# Reading an antibody interface with Ribonuclease 3

The target is the DRBM domain of Ribonuclease 3 from *Azobacteroides pseudotrichonymphae* genomovar. CFP2.

Target sequence: NFKSKLFEWCQKHKILLQFQTLENFTDNNRNVVFQIQALLNNHIAGIGIGYSKRESQQHASQMTWRKIRT

Starting antibody Fv, numbered sequentially along each chain: VH: EVQLVESGGGLVQPGRSLRLSCTASGFTFSDYFISWVRQAPGKGLEWVAEINNFLGFVHTEYAESVKGRFTISRDDSKSIVYLQMNSLRTEDTALYYCTRDSDIIVPSKLVWLVAMDVWGKGTTVTVSS VL: DIQMTQSPSSVSASVGDRVTITCRASQSVEFDLNWYQQKPGKAPKLLIYAADSLQSGVPSRFSGSGSGTDFTLTISSLQPEDFASYFCQQWNMYYFTFGGGTKVEME

Predicted starting complex, target first:
Amino acid sequence: NFKSKLFEWCQKHKILLQFQTLENFTDNNRNVVFQIQALLNNHIAGIGIGYSKRESQQHASQMTWRKIRT
Amino acid sequence: EVQLVESGGGLVQPGRSLRLSCTASGFTFSDYFISWVRQAPGKGLEWVAEINNFLGFVHTEYAESVKGRFTISRDDSKSIVYLQMNSLRTEDTALYYCTRDSDIIVPSKLVWLVAMDVWGKGTTVTVSS
Amino acid sequence: DIQMTQSPSSVSASVGDRVTITCRASQSVEFDLNWYQQKPGKAPKLLIYAADSLQSGVPSRFSGSGSGTDFTLTISSLQPEDFASYFCQQWNMYYFTFGGGTKVEME
Repeated sequence: NFKSKLFEWCQKHKILLQFQTLENFTDNNRNVVFQIQALLNNHIAGIGIGYSKRESQQHASQMTWRKIRT
Repeated sequence: EVQLVESGGGLVQPGRSLRLSCTASGFTFSDYFISWVRQAPGKGLEWVAEINNFLGFVHTEYAESVKGRFTISRDDSKSIVYLQMNSLRTEDTALYYCTRDSDIIVPSKLVWLVAMDVWGKGTTVTVSS
Repeated sequence: DIQMTQSPSSVSASVGDRVTITCRASQSVEFDLNWYQQKPGKAPKLLIYAADSLQSGVPSRFSGSGSGTDFTLTISSLQPEDFASYFCQQWNMYYFTFGGGTKVEME
């Protein structure tokens, strides 16, 4: 839900939203942990982590929303 | 080299206003949330407010005890955070610290958190008749 | 609001003693728990983050443990510079809450 909210906000403000996959990590159980950053007009806005790219994008969007919400 | 310096404290009567300043040096100020934390004499720590500015979009949060009376603001060109304190009460008497709030990621625990990794020395506010 | 309860409120100890301080959260904070040290007349400094990770420059006699609601800070062999107050802190995306503090003082 945060990804959709962020997308709509960026559309409204004419801001380019991009997600970039960073270096992956392996947790203690050998599961891959994805790190993804959200960029607003090429500025790093938030970084998310999760067991999937989708989960990490949602987390990155939540961290970005923390910075831009009023 | 990383430093936060608070100023503007003093003695004021209840109902009056005071503005605190926090000047930052030695780090990229615009990359960080800044908080104010206060400590009443002989008491513990109480978070007061936080502020961040991202691409001109300003985010603030306040402790319930100060909402409506205190306003946090920042001037990134001067690396200064302000705390405007209106309608001061005796219970606002405290040493006021500013803090740098850093994001910490611990992927092995799937944890993203924030910690106050730099503190100023504080500036004293005394509210009394 | 999430409330943080520290115990004990104070402890008298001697150099070389093992000191244990506890912190309880009113609801789960998972690993989002930090510890700060405040020496008399000084500003707090970050000691431990994420429940058990030592901040750079912190001596190995300090350790943290716990998750969820119950957390512990341990000083394995108290040194003269460790007489101070210790505060736990949670962060929940919106605000910080500190515990009431534990004063470690010389017996």

Every structure and outcome here is a computational prediction, and none comes from an experiment.

## The heavy CDR2 loop and light CDR1

What happens if heavy Leu55→Asn and heavy His59→Tyr are made together? The result is a large predicted loss. In the starting design, heavy Leu55 rests against target Leu40 and His43, while heavy His59 lies against target Arg69 and hydrogen-bonds to its backbone. The mutant cannot be placed reliably on the target, so its contacts are unknown, and neither mutation can be blamed alone.

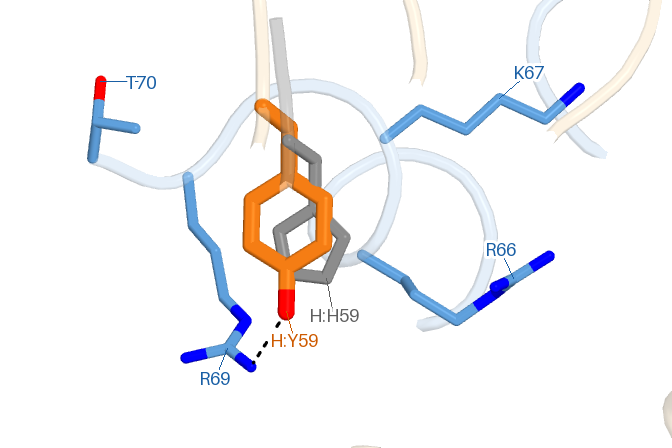
Heavy His59→Tyr, with the old side chain gray, the new one orange, and target Arg66, Lys67, Arg69 and Thr70 blue. In every panel, a dashed line is a polar contact in that particular model; the text follows the consensus of the predictions, so the two can differ.

How does light Asp32→Thr fare? It outperforms the starting design in silico and becomes the baseline. Neither side chain touches the target consistently, and heavy Ile105 loses contact with target Ile47, so the contacts do not explain the gain.

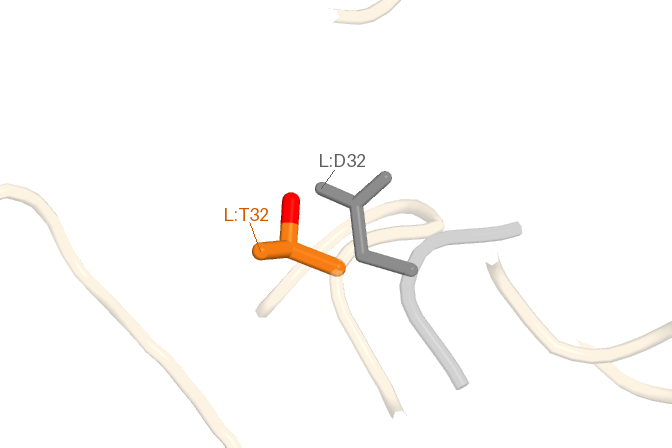
Light Asp32→Thr, with no target residue near enough to draw.

## Around target Arg66 and Arg69

Does a longer acid, heavy Asp103→Glu, make a difference? The prediction hardly moves, and Asp stays. Aspartate touches target Met63 and forms a salt bridge with Arg66. Glutamate bridges to both target Arg66 and Lys67 but leaves Met63, and heavy Glu50 loses its own bridge to Arg66. These and other shifts may cancel.

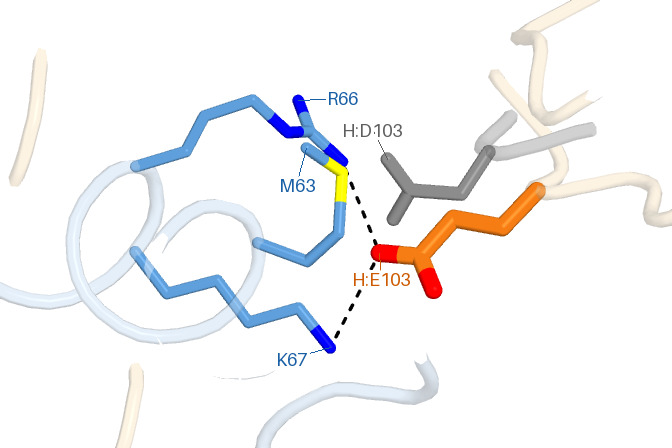
Heavy Asp103→Glu beside target Met63, Arg66 and Lys67.

What about heavy Phe33→Leu? This mutant underperforms by a wide margin in silico. The ring lies against target Arg66 and Lys67, whereas leucine only grazes Arg66. These charged residues also offer long hydrocarbon stems for packing, and a shorter, branched side chain probably covers them poorly.

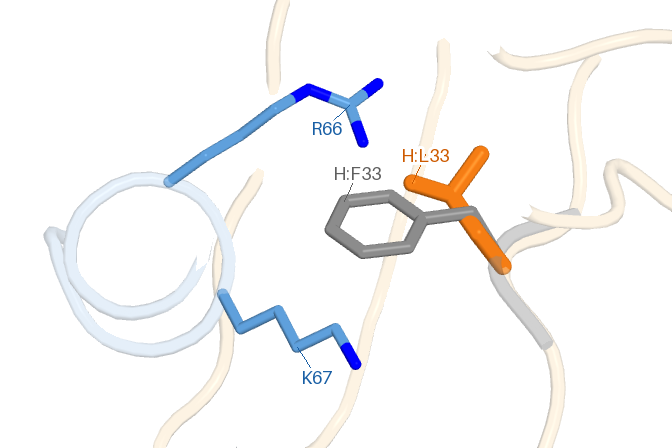
Heavy Phe33→Leu beside target Arg66 and Lys67.

What does an acid do opposite target Arg69, as in heavy His59→Asp? It brings a large predicted loss. Aspartate still touches the arginine and adds a salt bridge, but the hydrogen bond to its backbone disappears. Pairing the charges apparently cannot replace what histidine provides.

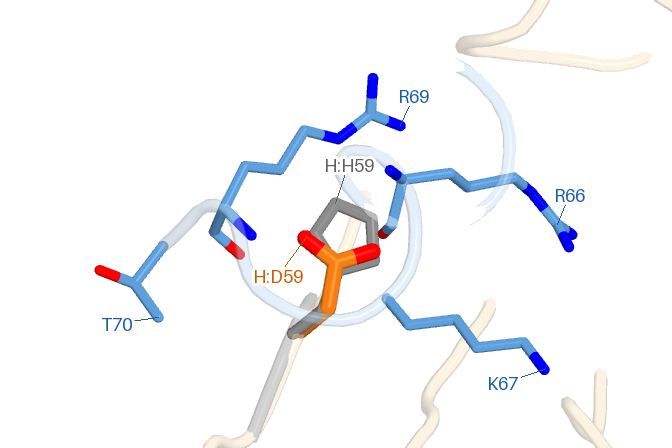
Heavy His59→Asp near target Arg66, Lys67, Arg69 and Thr70.

And a hydrophobic residue there, heavy His59→Ile? Again the predicted loss is large. Isoleucine touches the whole target stretch from Lys67 to Thr70, yet its side chain cannot hydrogen-bond, and the backbone bond from light Met93 to target Arg69 also goes. Specific hydrogen bonds seem to matter more here than breadth of contact.

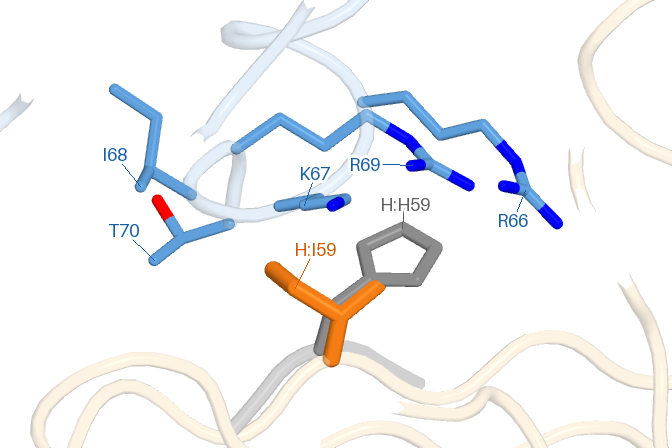
Heavy His59→Ile along the target stretch from Arg66 to Thr70.

Where does pairing heavy Phe33→Met with heavy Asp101→Glu lead? To a predicted gain, and both enter the baseline. Methionine stays against target Arg66 but gives up Lys67. Heavy Asp101 has no stable target contact, whereas the longer glutamate reaches Arg66 for a salt bridge. Target Lys67 also gains a backbone hydrogen bond from heavy Asn52 and a salt bridge from heavy Asp103. The richer polar network may be responsible, though this mutant alone cannot separate the two mutations.

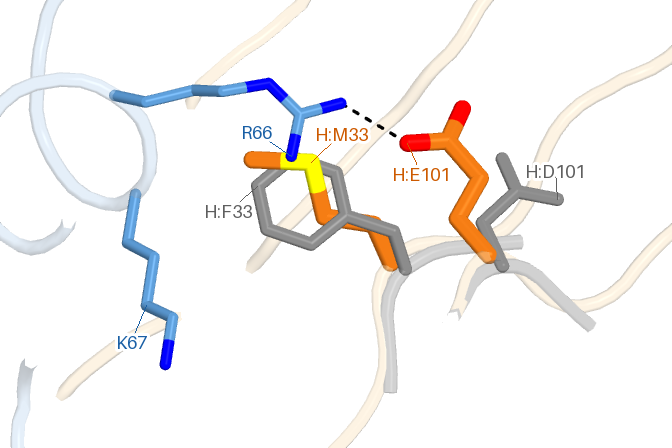
Heavy Phe33→Met and Asp101→Glu beside target Arg66 and Lys67.

## The tip of heavy CDR3

What follows from heavy Pro107→Val? The mutant ties with the baseline in silico, so Pro remains. Both residues lean on target Phe25, suggesting that a small hydrophobic side chain serves with or without proline's rigid ring.

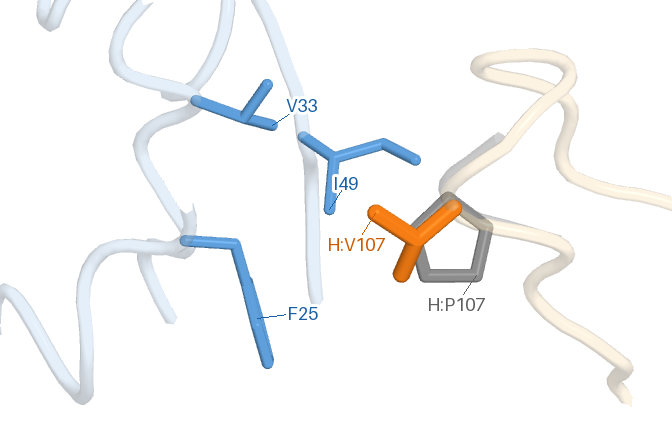
Heavy Pro107→Val near target Phe25, Val33 and Ile49.

How does a polar replacement, heavy Val111→Asn, compare? It yields a large predicted gain and is carried forward. Valine only brushes target Ile49, while asparagine settles against target His59. That histidine also gains a hydrogen bond with the backbone of heavy Leu110, and heavy Trp112 leaves target Arg66 to pack against the histidine and bond to its backbone. Since the new bonds come from its neighbours, asparagine may act by favoring a better-fitting loop shape.

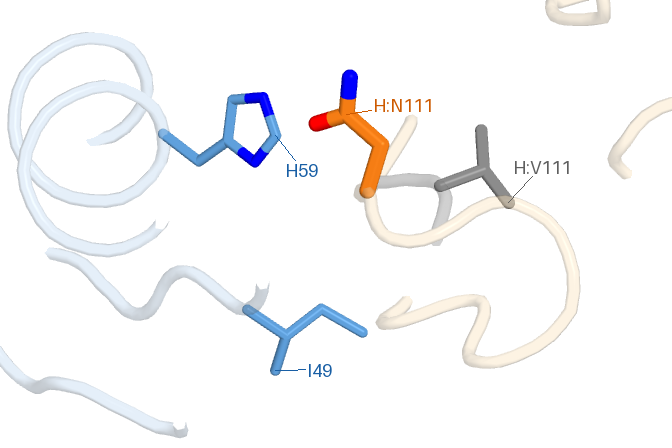
Heavy Val111→Asn with target Ile49 and His59.

## Across the heavy-chain loops

What is the effect of heavy Phe54→Leu? There is little predicted change, and Phe is kept. The ring touches target Leu40, His43, Ile44, Ala45 and Ile68, of which leucine retains only Ile68. Heavy His59 picks up target Lys67, but the contacts do not fully explain why so much packing is dispensable.

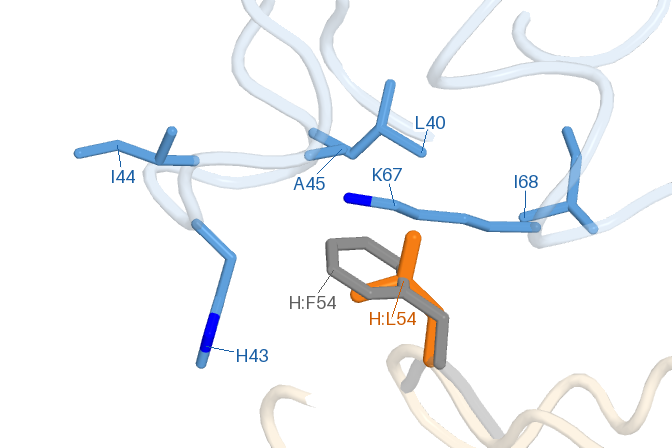
Heavy Phe54→Leu near target Leu40, His43, Ile44, Ala45 and Ile68.

What if heavy Met33→Phe is combined with heavy Leu110→Pro? The pair underperforms in silico. Phenylalanine regains target Lys67, while heavy Asn52 loses its hold on that residue. Proline preserves the backbone hydrogen bond to target His59 but sheds leucine's packing against target Val33 and Tyr51. On this evidence, either mutation could be responsible.

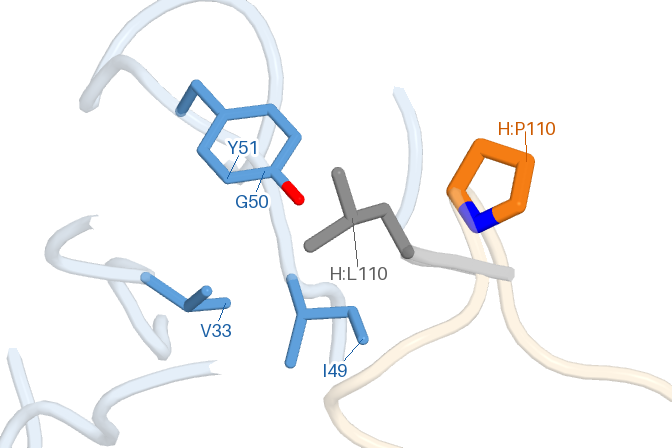
Heavy Leu110→Pro near target Val33, Ile49, Gly50 and Tyr51.

How does the design respond to heavy Phe57→Pro? With a large predicted loss. Phenylalanine sits against target Trp9, His13 and Ile15, a patch well suited to an aromatic ring, whereas proline touches Trp9 and Thr70. Heavy Phe54 also loses packing, so proline may both uncover the patch and distort the loop.

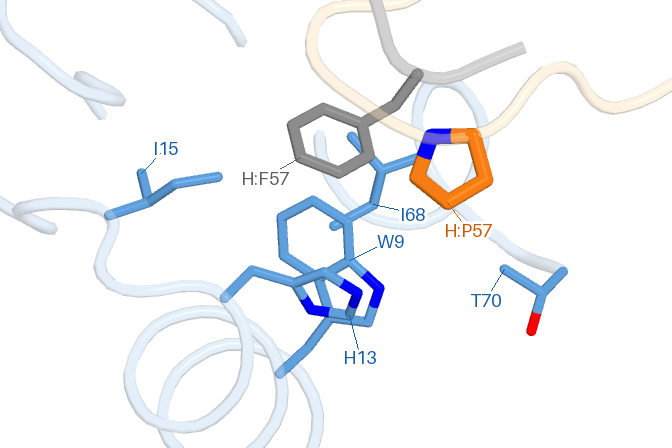
Heavy Phe57→Pro near target Trp9, His13, Ile15 and Thr70.

What does heavy Met33→Phe do by itself? It leaves the prediction about level, and Met stays. Phenylalanine again adds contact with target Lys67 as heavy Asn52 lets go. This suggests that heavy Pro110 drives the loss in its paired mutant, and heavy Glu101 the earlier gain. Phe and Met both lie against target Arg66, which Leu scarcely reaches.

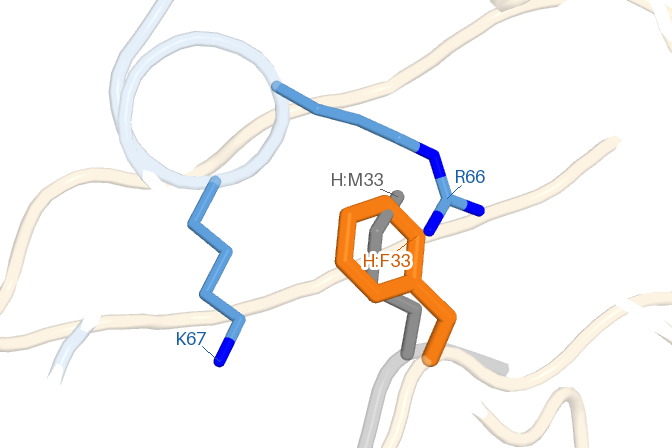
Heavy Met33→Phe beside target Arg66 and Lys67.

What comes of heavy Asn52→Asp together with heavy Asn111→Thr? The mutant falls far below the baseline in silico. Aspartate lacks asparagine's hydrogen-bond donor and loses the bond to the backbone of target Lys67. Threonine loses target His59 and finds no lasting partner. Both sites give up contacts, so the cost cannot be assigned to one.

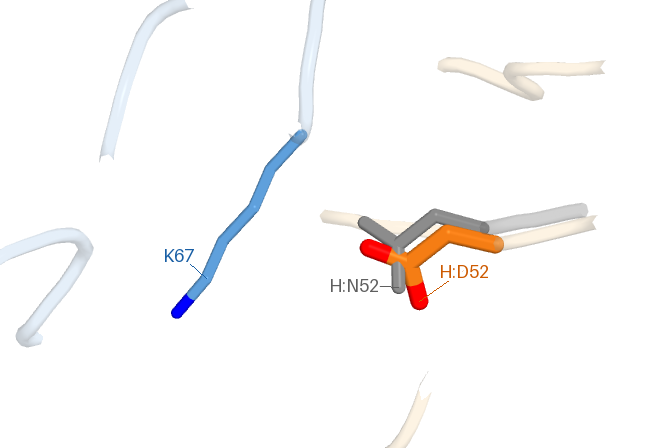
Heavy Asn52→Asp beside target Lys67.

How does a larger side chain fare in heavy Val114→Tyr? A large predicted loss follows. Both residues touch target Arg66, but with tyrosine, heavy Asp103 loses its salt bridges to target Arg66 and Lys67, and heavy Trp112 no longer packs against target His59. The bulky ring probably crowds its neighbours out of position.

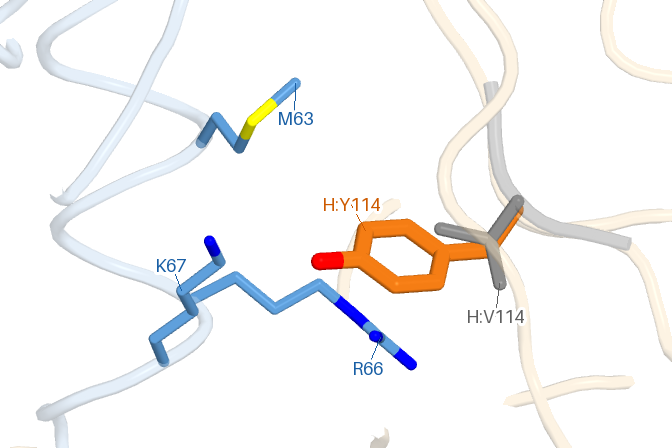
Heavy Val114→Tyr near target Met63, Arg66 and Lys67.

Do heavy Leu55→Ile and heavy Val58→Ile shift the balance? The predicted outcome is much the same, and neither is adopted. Heavy Ile55 keeps target His43 but loses Leu40. Heavy Val58 skims target Arg69 and Thr70, and its replacement skims only Thr70. A salt bridge from heavy Glu61 to target Arg69 may offset the lost packing.

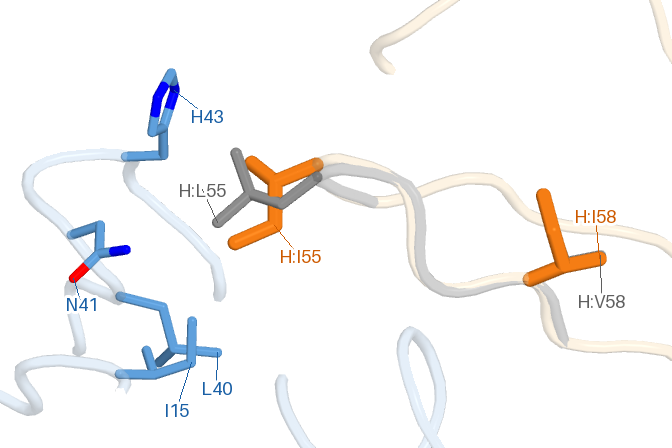
Heavy Leu55→Ile and Val58→Ile with target Ile15, Leu40, Asn41 and His43.

## The heavy and light CDR3 loops

What results from heavy Leu110→Trp with light Tyr94→Gln? This mutant underperforms the baseline in silico. Tryptophan retains leucine's contacts, adds target Asp27, Asn31 and Gly50, and hydrogen-bonds to Tyr51. Glutamine, however, gives up most of tyrosine's contact with target Arg69, and light Met93 leaves target Arg66. The light-chain losses may outweigh the added packing, but tryptophan could carry a cost of its own.

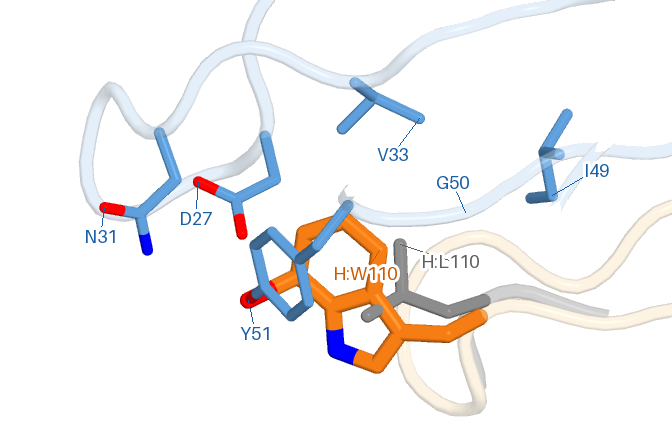
Heavy Leu110→Trp near target Asp27, Asn31, Val33, Gly50 and Tyr51.

## The whole interface

The best design of the series carries light Asp32→Thr and heavy Phe33→Met, Asp101→Glu and Val111→Asn. It far outperforms the starting design in silico, with a confidently modelled interface.

Final sequence: VH: EVQLVESGGGLVQPGRSLRLSCTASGFTFSDYMISWVRQAPGKGLEWVAEINNFLGFVHTEYAESVKGRFTISRDDSKSIVYLQMNSLRTEDTALYYCTRESDIIVPSKLNWLVAMDVWGKGTTVTVSS VL: DIQMTQSPSSVSASVGDRVTITCRASQSVEFTLNWYQQKPGKAPKLLIYAADSLQSGVPSRFSGSGSGTDFTLTISSLQPEDFASYFCQQWNMYYFTFGGGTKVEME

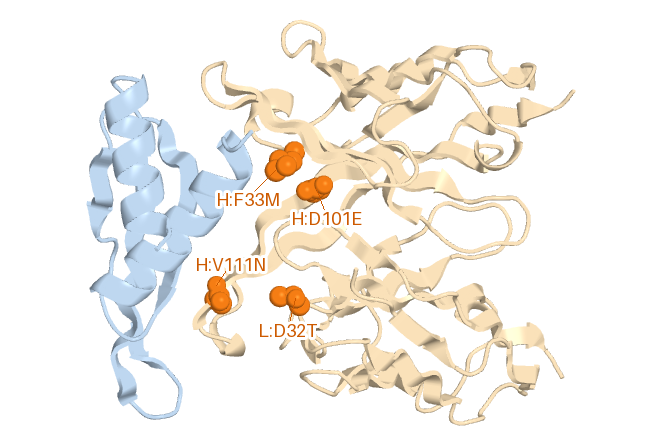
The final complex, with the target pale blue, the binder pale orange, and side chains that differ from the start as orange spheres.

What, then, does this target want? Around target Arg66, the predictions favor acids at heavy 50, 101 and 103, with glutamate's reach at 101, supported by Met or Phe at heavy 33 and a compact Val at heavy 114. At target Arg69, they favor a hydrogen-bonding His at heavy 59, alongside light Met93 and Tyr94. At target His59, they favor Asn at heavy 111, flanked by Leu110 and Trp112. The target's Trp9 patch is better served by an aromatic Phe at heavy 57, and Thr is preferred at light 32 for reasons the contacts leave open.

The predictions tolerate the hydrophobic swaps tried at heavy 54, 55, 58 and 107. They argue against Leu at heavy 33, replacing heavy His59, bulk at heavy 114, and proline at heavy 57 and probably 110. Extra contact or a new salt bridge is not expected to help reliably when it costs a hydrogen bond to the target's backbone.